User: The target is a sulfurtransferase from Pseudomonadota.

Target sequence: MALQLDNRTIALDNDGFLRHTDDWTPELAHLIARELVGVELGEDHWPVLTLLRELYFDYDLAPANRQLVKAVRERLGRDKGSSIYLMSLFGGSPAKDAARIAGLPKPPHCL

Starting antibody Fv, numbered sequentially along each chain: VH: QVQLVQSGAEVKKPGASVKVSCKAFGYTFTSSAIHWVRQAPGQGLEWVGWIIIVLDATNYAQKFQGRVTMTRDTSISTAYMELSRLRSDDTAVYYCARAEIGTMSLDIWGQGTMVTVSS VL: DIQMTQSPSSVSASVGDRVTIACRASESIGTNLNWYQQRPGKAPQLLIYAASNLQSGVPSRFSGSGSGTDFTLTINSLQPEDFATYYCQQGRGGRITFGGGTKLEIK

Folding the sequences together gives this model.
Amino acid sequence: MALQLDNRTIALDNDGFLRHTDDWTPELAHLIARELVGVELGEDHWPVLTLLRELYFDYDLAPANRQLVKAVRERLGRDKGSSIYLMSLFGGSPAKDAARIAGLPKPPHCL
Amino acid sequence: QVQLVQSGAEVKKPGASVKVSCKAFGYTFTSSAIHWVRQAPGQGLEWVGWIIIVLDATNYAQKFQGRVTMTRDTSISTAYMELSRLRSDDTAVYYCARAEIGTMSLDIWGQGTMVTVSS
Amino acid sequence: DIQMTQSPSSVSASVGDRVTIACRASESIGTNLNWYQQRPGKAPQLLIYAASNLQSGVPSRFSGSGSGTDFTLTINSLQPEDFATYYCQQGRGGRITFGGGTKLEIK
């Protein structure tokens, strides 16, 4: 599938993950959030997206929901380190949808 | 004061194992990753691996896969590195170093632990 | 693994000199490049993180620049305490790699 941003065609896989991680920009994150996830990004979303990008690009780690909750708790504080808080930001599949918005590739399967 | 304090020097024979400890002071231990870095006499820095404390997730340099294990005990704010099947070329100073979770900059270093492997 | 090539391997300089140390990655690492100073017999200390940011407590005579594959550490107006070995380090892709080091010696 594809999205259009500023006369650029942005390639996504069939599950809505970015095919080329170098295409990512904050502007693309807003577009993915609106078109694929149904959320508008505000100031509370960005610390989580930044943490996800760091975990992936530095540590090669695509966290599951439980791991993301733990990492958010340690980076952003206990009041934000909960499944309920993350669901309020990203919906019912917060780790997966936040990964789409953060421009991460499709997570490898756990085999 | 933020610091990492390591266990004392070790002398080992080839084929043995060594376990070095790294105790954290003055910060929230679970907010970090602990990296282990070694330096052979007169040589440069060589990364051994990391452990993300809150996740108990590890990654090791390919050279050490199968010989190194990194663990932690959050109740005493201590990380461990165990290296098995020691060889003479494992003789080095072993450092632990802290990175804040999500970063790879090593902002606090332990004092180092000399491990000597000799017959 | 991403290879880090550091040059020169050693440099002789005088107090007050300007010194530049280069670091090259085998593939793009964005700005995920850190610099460390190691004085003889001591643990390394972080100088620069994310290519260009000074760590707290590091004198302003140190600066870092670069992105992608080519990075530079610059020391302006060299001081006696700056004679040490310097290492670059990449932190992308789940594994750390250090450069081979640059020994800065008094001339």

Model: All structures and outcomes here are computed predictions, with no experimental confirmation.

User: VH Ala57, in CDR-H2, makes no consistent target contact. After A57V, does predicted binding go down?

Model: No, it goes up sharply, and this variant becomes the parent sequence. Val57 grazes target Gln67, and VH Val54 gains packing against target Lys70. The branched side chain may help settle the loop against the helix.

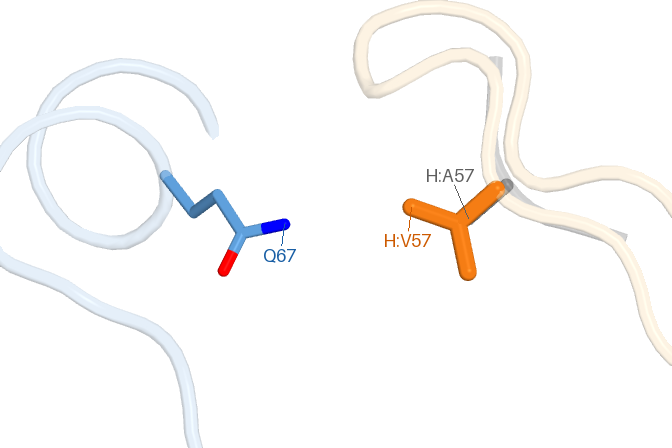
VH A57V beside target Gln67, with the old side chain gray, the new one orange and the target blue. Only one of the repeated predictions is pictured each time, with dashes for its possible hydrogen bonds; a bond that most other predictions lack is treated as absent in the text.

User: VH Val54, in CDR-H2, rests against target Lys70 and Glu74. Does V54N leave binding unchanged?

Model: No, predicted binding drops steeply, and no reliable pose emerges. Polar asparagine probably suits the hydrocarbon stems of those side chains less well than valine.

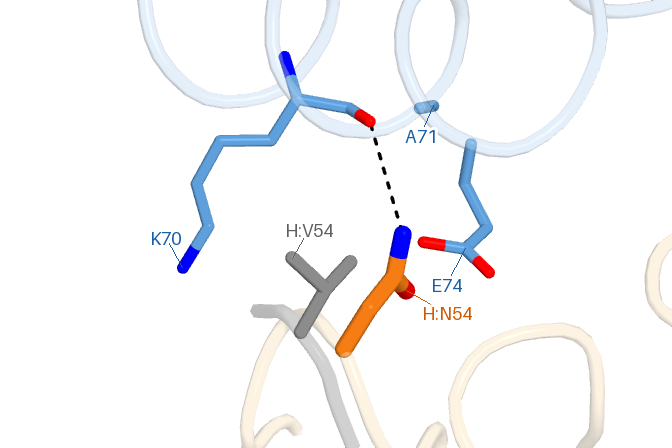
VH V54N with target Lys70, Ala71 and Glu74.

User: VH Leu55 in CDR-H2 lies against target Gln67 and Lys70, while VL Gly91 in CDR-L3 grazes target Asp58. If we make VH L55M/VL G91Y, do we lose affinity?

Model: Yes, predicted affinity falls greatly, and the antibody's placement is uncertain. Tyrosine may crowd CDR-L3, but the two effects cannot be separated.

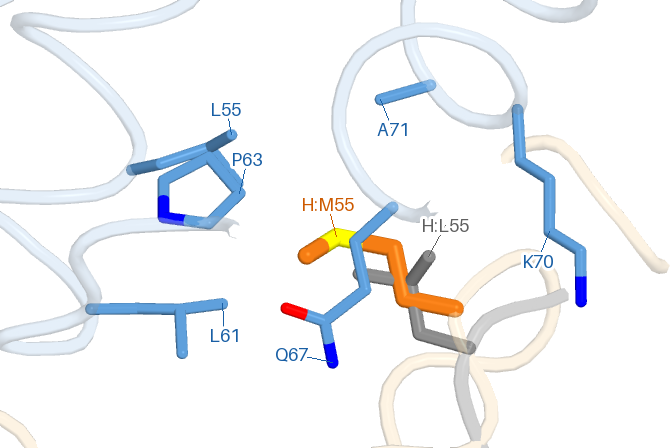
VH L55M with target Leu61, Gln67, Lys70 and their neighbours.

User: After VL G91R alone, at that glycine beside target Asp58, does binding go down?

Model: Yes, predicted binding is far weaker. Arg91 forms a salt bridge with target Asp58, but VH His35 loses its hydrogen bond and packing with target Tyr59, and VH Leu55 comes off target Lys70. Accommodating arginine seems to cost more than the charge pair repays.

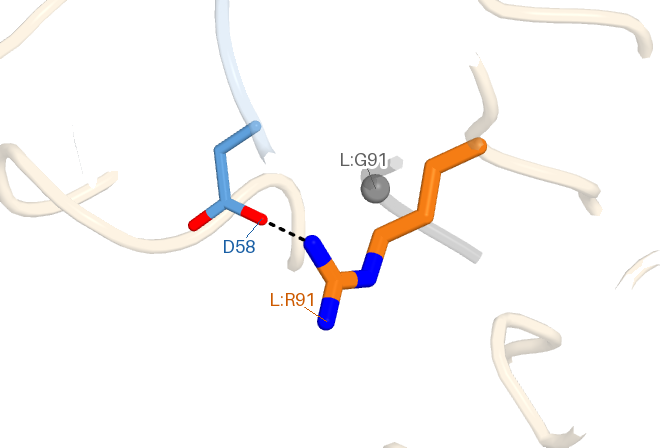
VL G91R with target Asp58.

User: VH Ile101, in CDR-H3, packs against target Ala71 and Arg75, with a backbone hydrogen bond to the latter. Does I101D leave binding unchanged?

Model: No, modelled binding falls sharply, with no dependable pose. Although aspartate could in principle pair with arginine, this spot probably needs nonpolar packing.

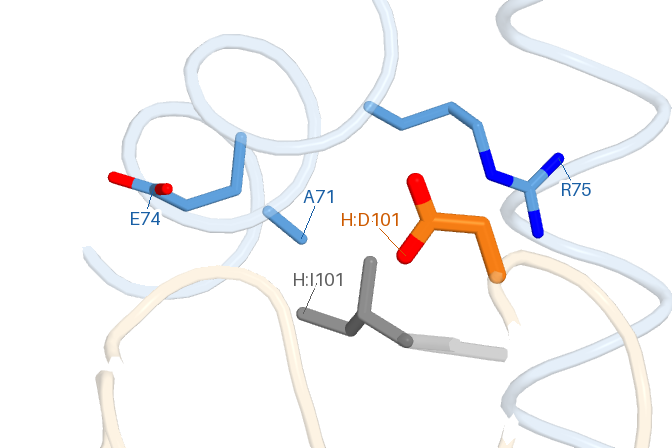
VH I101D laid onto the parent pose, with target Ala71, Glu74 and Arg75.

User: Neighbouring VH Gly102 lightly touches target Glu54, Leu55, Asp58, Tyr59 and Arg75. If we make G102V, do we lose affinity?

Model: Yes, the predicted loss is large, and no clear binding mode is found. With so many residues close by, there may be no room for a side chain.

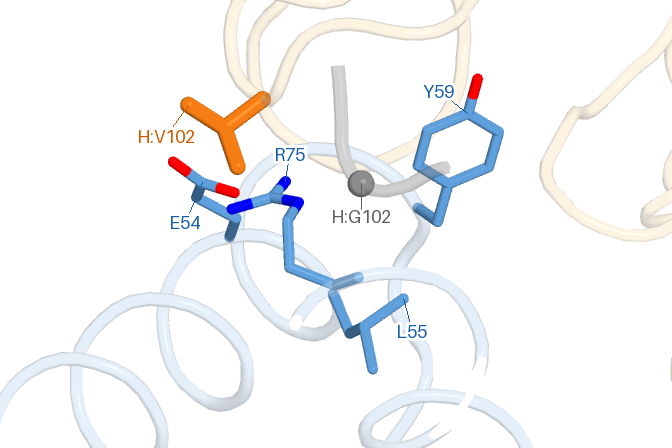
VH G102V laid onto the parent pose, with target Glu54, Leu55, Tyr59 and Arg75.

User: VL Arg92, in CDR-L3, brushes target Phe57 and Asp58. After R92H, does binding go down?

Model: Yes, predicted binding goes down a long way. His92 keeps only a light touch on target Phe57. Arginine's reach and positive charge may suit this acidic neighbourhood, though such faint contacts hardly explain the size of the loss.

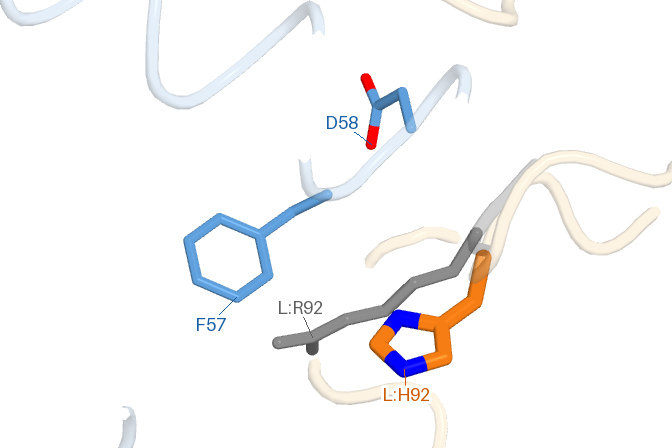
VL R92H with target Phe57 and Asp58.

User: Back at VH Gly102, close to target Tyr59 and Arg75, does G102Y leave binding unchanged?

Model: No, computed binding is much weaker, and the pose is unreliable. As with valine, the likely problem is crowding, or loss of a backbone shape that glycine adopts easily.

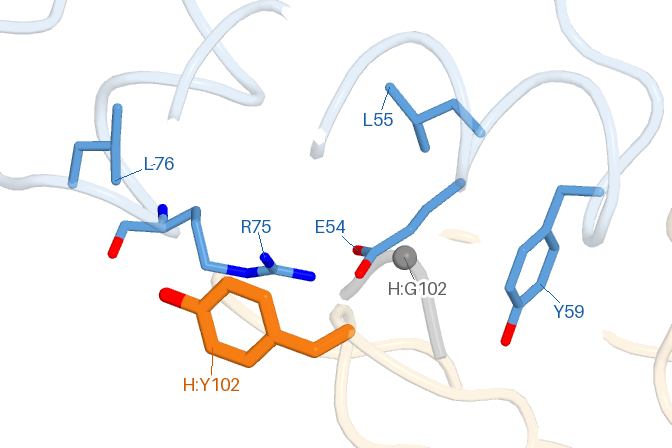
VH G102Y laid onto the parent pose, with target Glu54, Leu55, Tyr59, Arg75 and Leu76.

User: If we make VL G91N, replacing the glycine that skims target Asp58, do we lose affinity?

Model: Yes, predicted affinity falls steeply. Asn91 still only skims Asp58. VH Ser31 gains packing against target Glu74, and VH Thr103 a backbone hydrogen bond to target Asp58. However, VH His35 again loses its hold on target Tyr59, and VH Glu100 its salt bridge to target Arg75. A side chain here appears to disturb how VH sits.

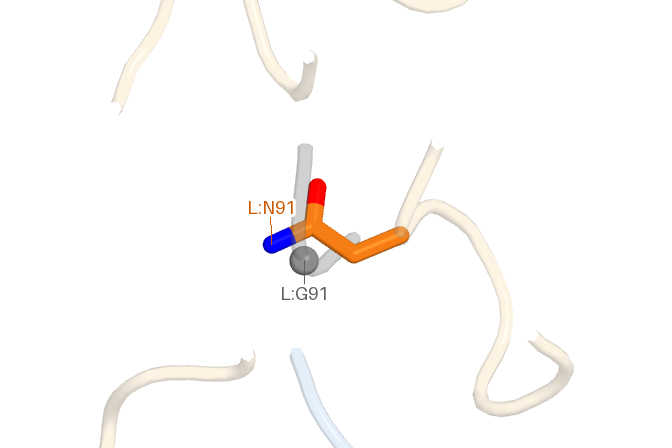
VL G91N, with no target residue near enough to draw.

User: VH Ala33 in CDR-H1 sits against target Tyr59, and VL Arg92 brushes target Phe57 and Asp58. After VH A33M/VL R92M, does binding go down?

Model: Yes, predicted binding drops heavily, without a trustworthy pose. Crowding at target Tyr59, loss of arginine's charge, or both could be responsible.

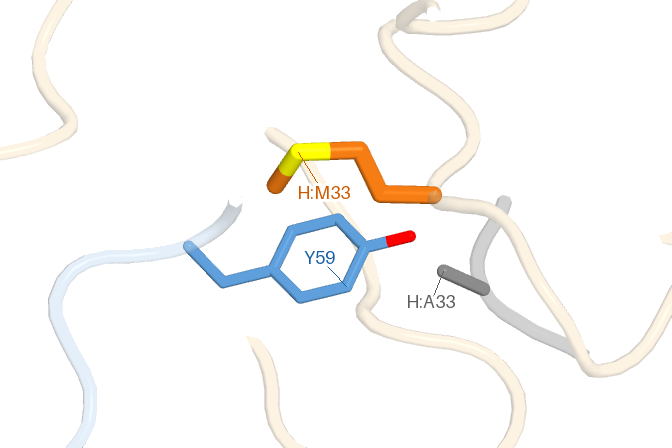
VH A33M with target Tyr59.

User: VH Leu55 packs against target Gln67 and Lys70. Does L55Y leave binding unchanged?

Model: No, predicted binding goes down. The antibody adopts a different pose, in which VH Tyr55 packs against target Leu51, Leu55, Ala71 and Arg75 and hydrogen-bonds to target Glu54 and Arg75. The ring may fit leucine's site poorly, and its new contacts apparently do not compensate.

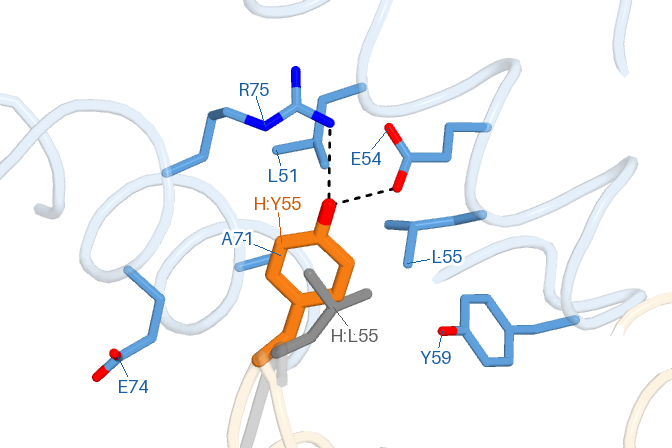
VH L55Y with the parent laid onto the new pose, near target Leu51, Glu54, Leu55, Ala71 and Arg75.

User: VH Trp50 in CDR-H2 lies against target Tyr59, and VL Gly94 in CDR-L3 shares a backbone-to-backbone hydrogen bond with target Asp58. If we make VH W50E/VL G94K, do we lose affinity?

Model: Yes, expected affinity is far lower, and the complex cannot be modelled reliably. Glutamate removes an aromatic surface and lysine may strain the loop, but neither is isolated here.

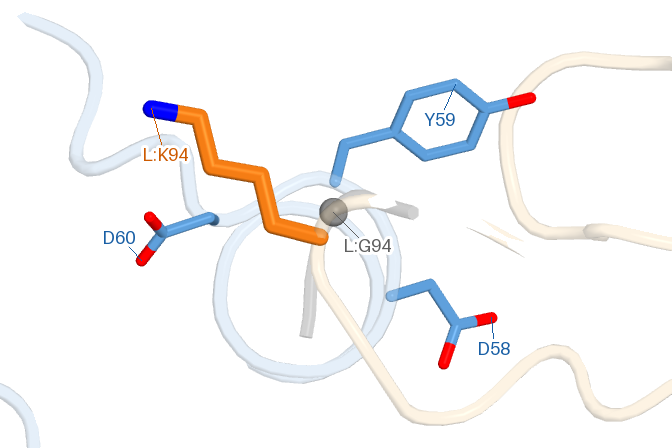
VL G94K laid onto the parent pose, with target Asp58, Tyr59 and Asp60.

User: VH L55T/VL G94T replaces the leucine on target Gln67 and Lys70 and the glycine bonded to target Asp58. Does binding go down?

Model: Yes, predicted binding is much poorer, with no convincing pose. Threonine may be too short for the first site or too restrictive for the second.

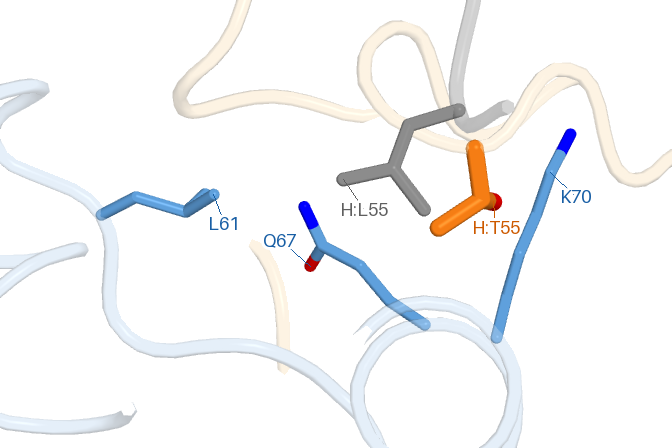
VH L55T with target Leu61, Gln67 and Lys70.

User: VL Asn32, in CDR-L1, hydrogen-bonds to target Asp58. Does N32S leave binding unchanged?

Model: No, predicted binding goes up, and the substitution joins VH A57V in the parent sequence. Ser32 gives up the hydrogen bond and only grazes Asp58, so the contacts do not explain the gain. A smaller residue may simply fit more comfortably.

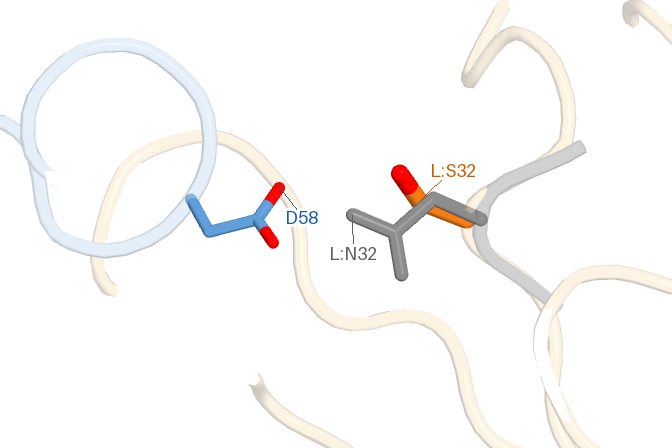
VL N32S with target Asp58.

User: VH Ile101 holds target Ala71 and Arg75, and VL Arg92 now packs against target Phe57. If we make VH I101F/VL R92K, do we lose affinity?

Model: Yes, modelled affinity falls sharply. VH Phe101 lies against target Leu55 instead, and VL Lys92 has no lasting contact. VH His35 also loses its packing with target Tyr59, and VH Glu100 its salt bridge with target Arg75. Preserving hydrophobicity and charge seems insufficient when shape changes, though either substitution could dominate.

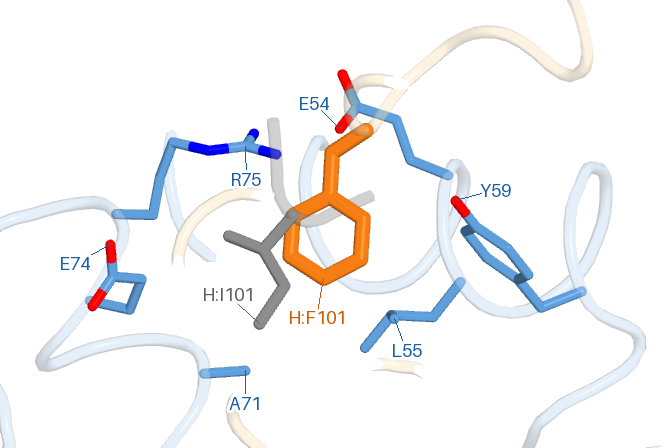
VH I101F with target Glu54, Leu55, Tyr59, Ala71, Glu74 and Arg75.

User: After VH W50D alone, replacing the tryptophan against target Tyr59, does binding go down?

Model: Yes, the predicted drop is large, and the pose is uncertain. Aspartate probably cannot replace the broad ring, and nearby target Asp58 and Asp60 may repel it.

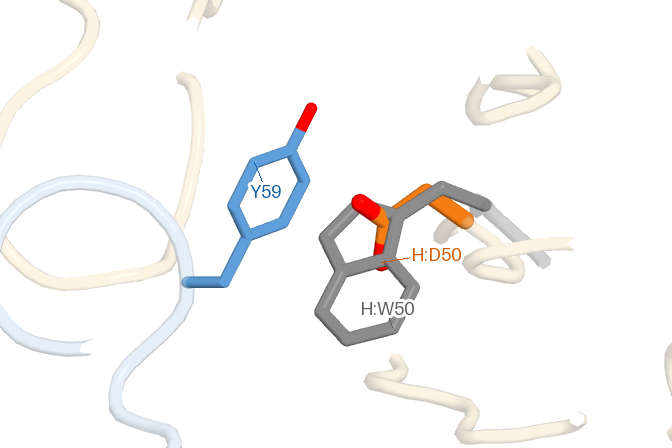
VH W50D with target Tyr59.

User: VL Asn53 in CDR-L2 and VL Ile96 in CDR-L3 make no consistent target contact. Does N53S/I96M leave binding unchanged?

Model: No, predicted binding goes up, and both substitutions enter the parent sequence. Neither new residue touches the target consistently, so the contacts offer no explanation. The effect may be indirect and could come from either or both.

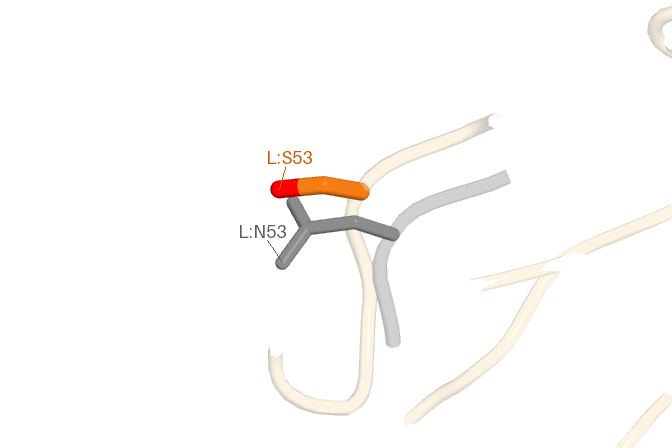
VL N53S, with no target residue near enough to draw.

User: VH Val54 rests on target Lys70 and Glu74, and VH Glu100 in CDR-H3 forms a salt bridge with target Arg75. If we make V54Q/E100Q, do we lose affinity?

Model: Yes, predicted affinity falls greatly. VH Gln54 merely brushes target Glu74, VH Gln100 has no stable contact, and VH Ser31 loses a backbone hydrogen bond to target Glu74. Lost packing and lost charge pairing may both contribute.

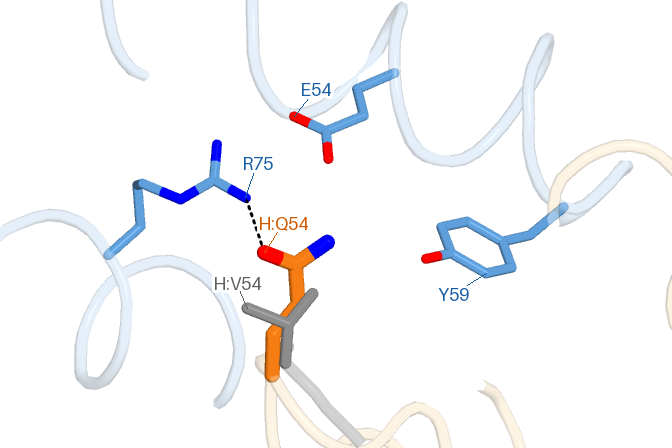
VH V54Q with the parent laid onto the new pose, showing target Glu54, Tyr59 and Arg75.

User: Which design is best overall?

Model: It is the variant carrying VH A57V and VL N32S/N53S/I96M. It is predicted to bind far better than the starting antibody, with a confidently modelled interface.

Final sequence: VH: QVQLVQSGAEVKKPGASVKVSCKAFGYTFTSSAIHWVRQAPGQGLEWVGWIIIVLDVTNYAQKFQGRVTMTRDTSISTAYMELSRLRSDDTAVYYCARAEIGTMSLDIWGQGTMVTVSS VL: DIQMTQSPSSVSASVGDRVTIACRASESIGTSLNWYQQRPGKAPQLLIYAASSLQSGVPSRFSGSGSGTDFTLTINSLQPEDFATYYCQQGRGGRMTFGGGTKLEIK

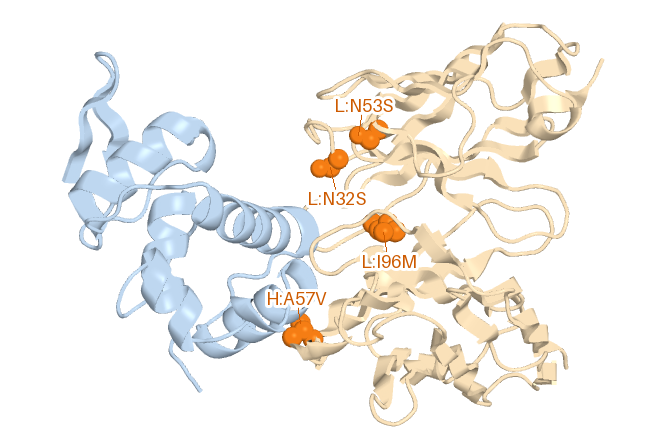
The whole final complex, with the target pale blue, the antibody pale orange and side chains that differ from the start as orange spheres.

User: What does this target want from a binder?

Model: The predictions favor surrounding target Tyr59 with small VH Ala33, aromatic Trp50 and nonpolar Ile52 and Met104, with hydrogen bonds from VH His35 and the Thr103 backbone. Along the target helix from Gln67 to Arg75, they favor aliphatic side chains at VH 54, 55, 57 and 101. Polar contacts complete that surface: acidic VH Glu100 pairs with target Arg75, while VH Thr30 and the Ser31 backbone hydrogen-bond to target Glu74.

In VL, they favor Arg92 against target Phe57, the Gly93 and Gly94 backbones bonded to target Phe57 and Asp58, and a small serine at position 32.

They argue against adding side chains at VH Gly102 or VL Gly91, putting polar or acidic residues at VH 50, 54 or 101, and gaining a contact at the expense of the hold on target Tyr59. The predicted gains come from modest substitutions at or beyond the edge of the interface that leave its core intact.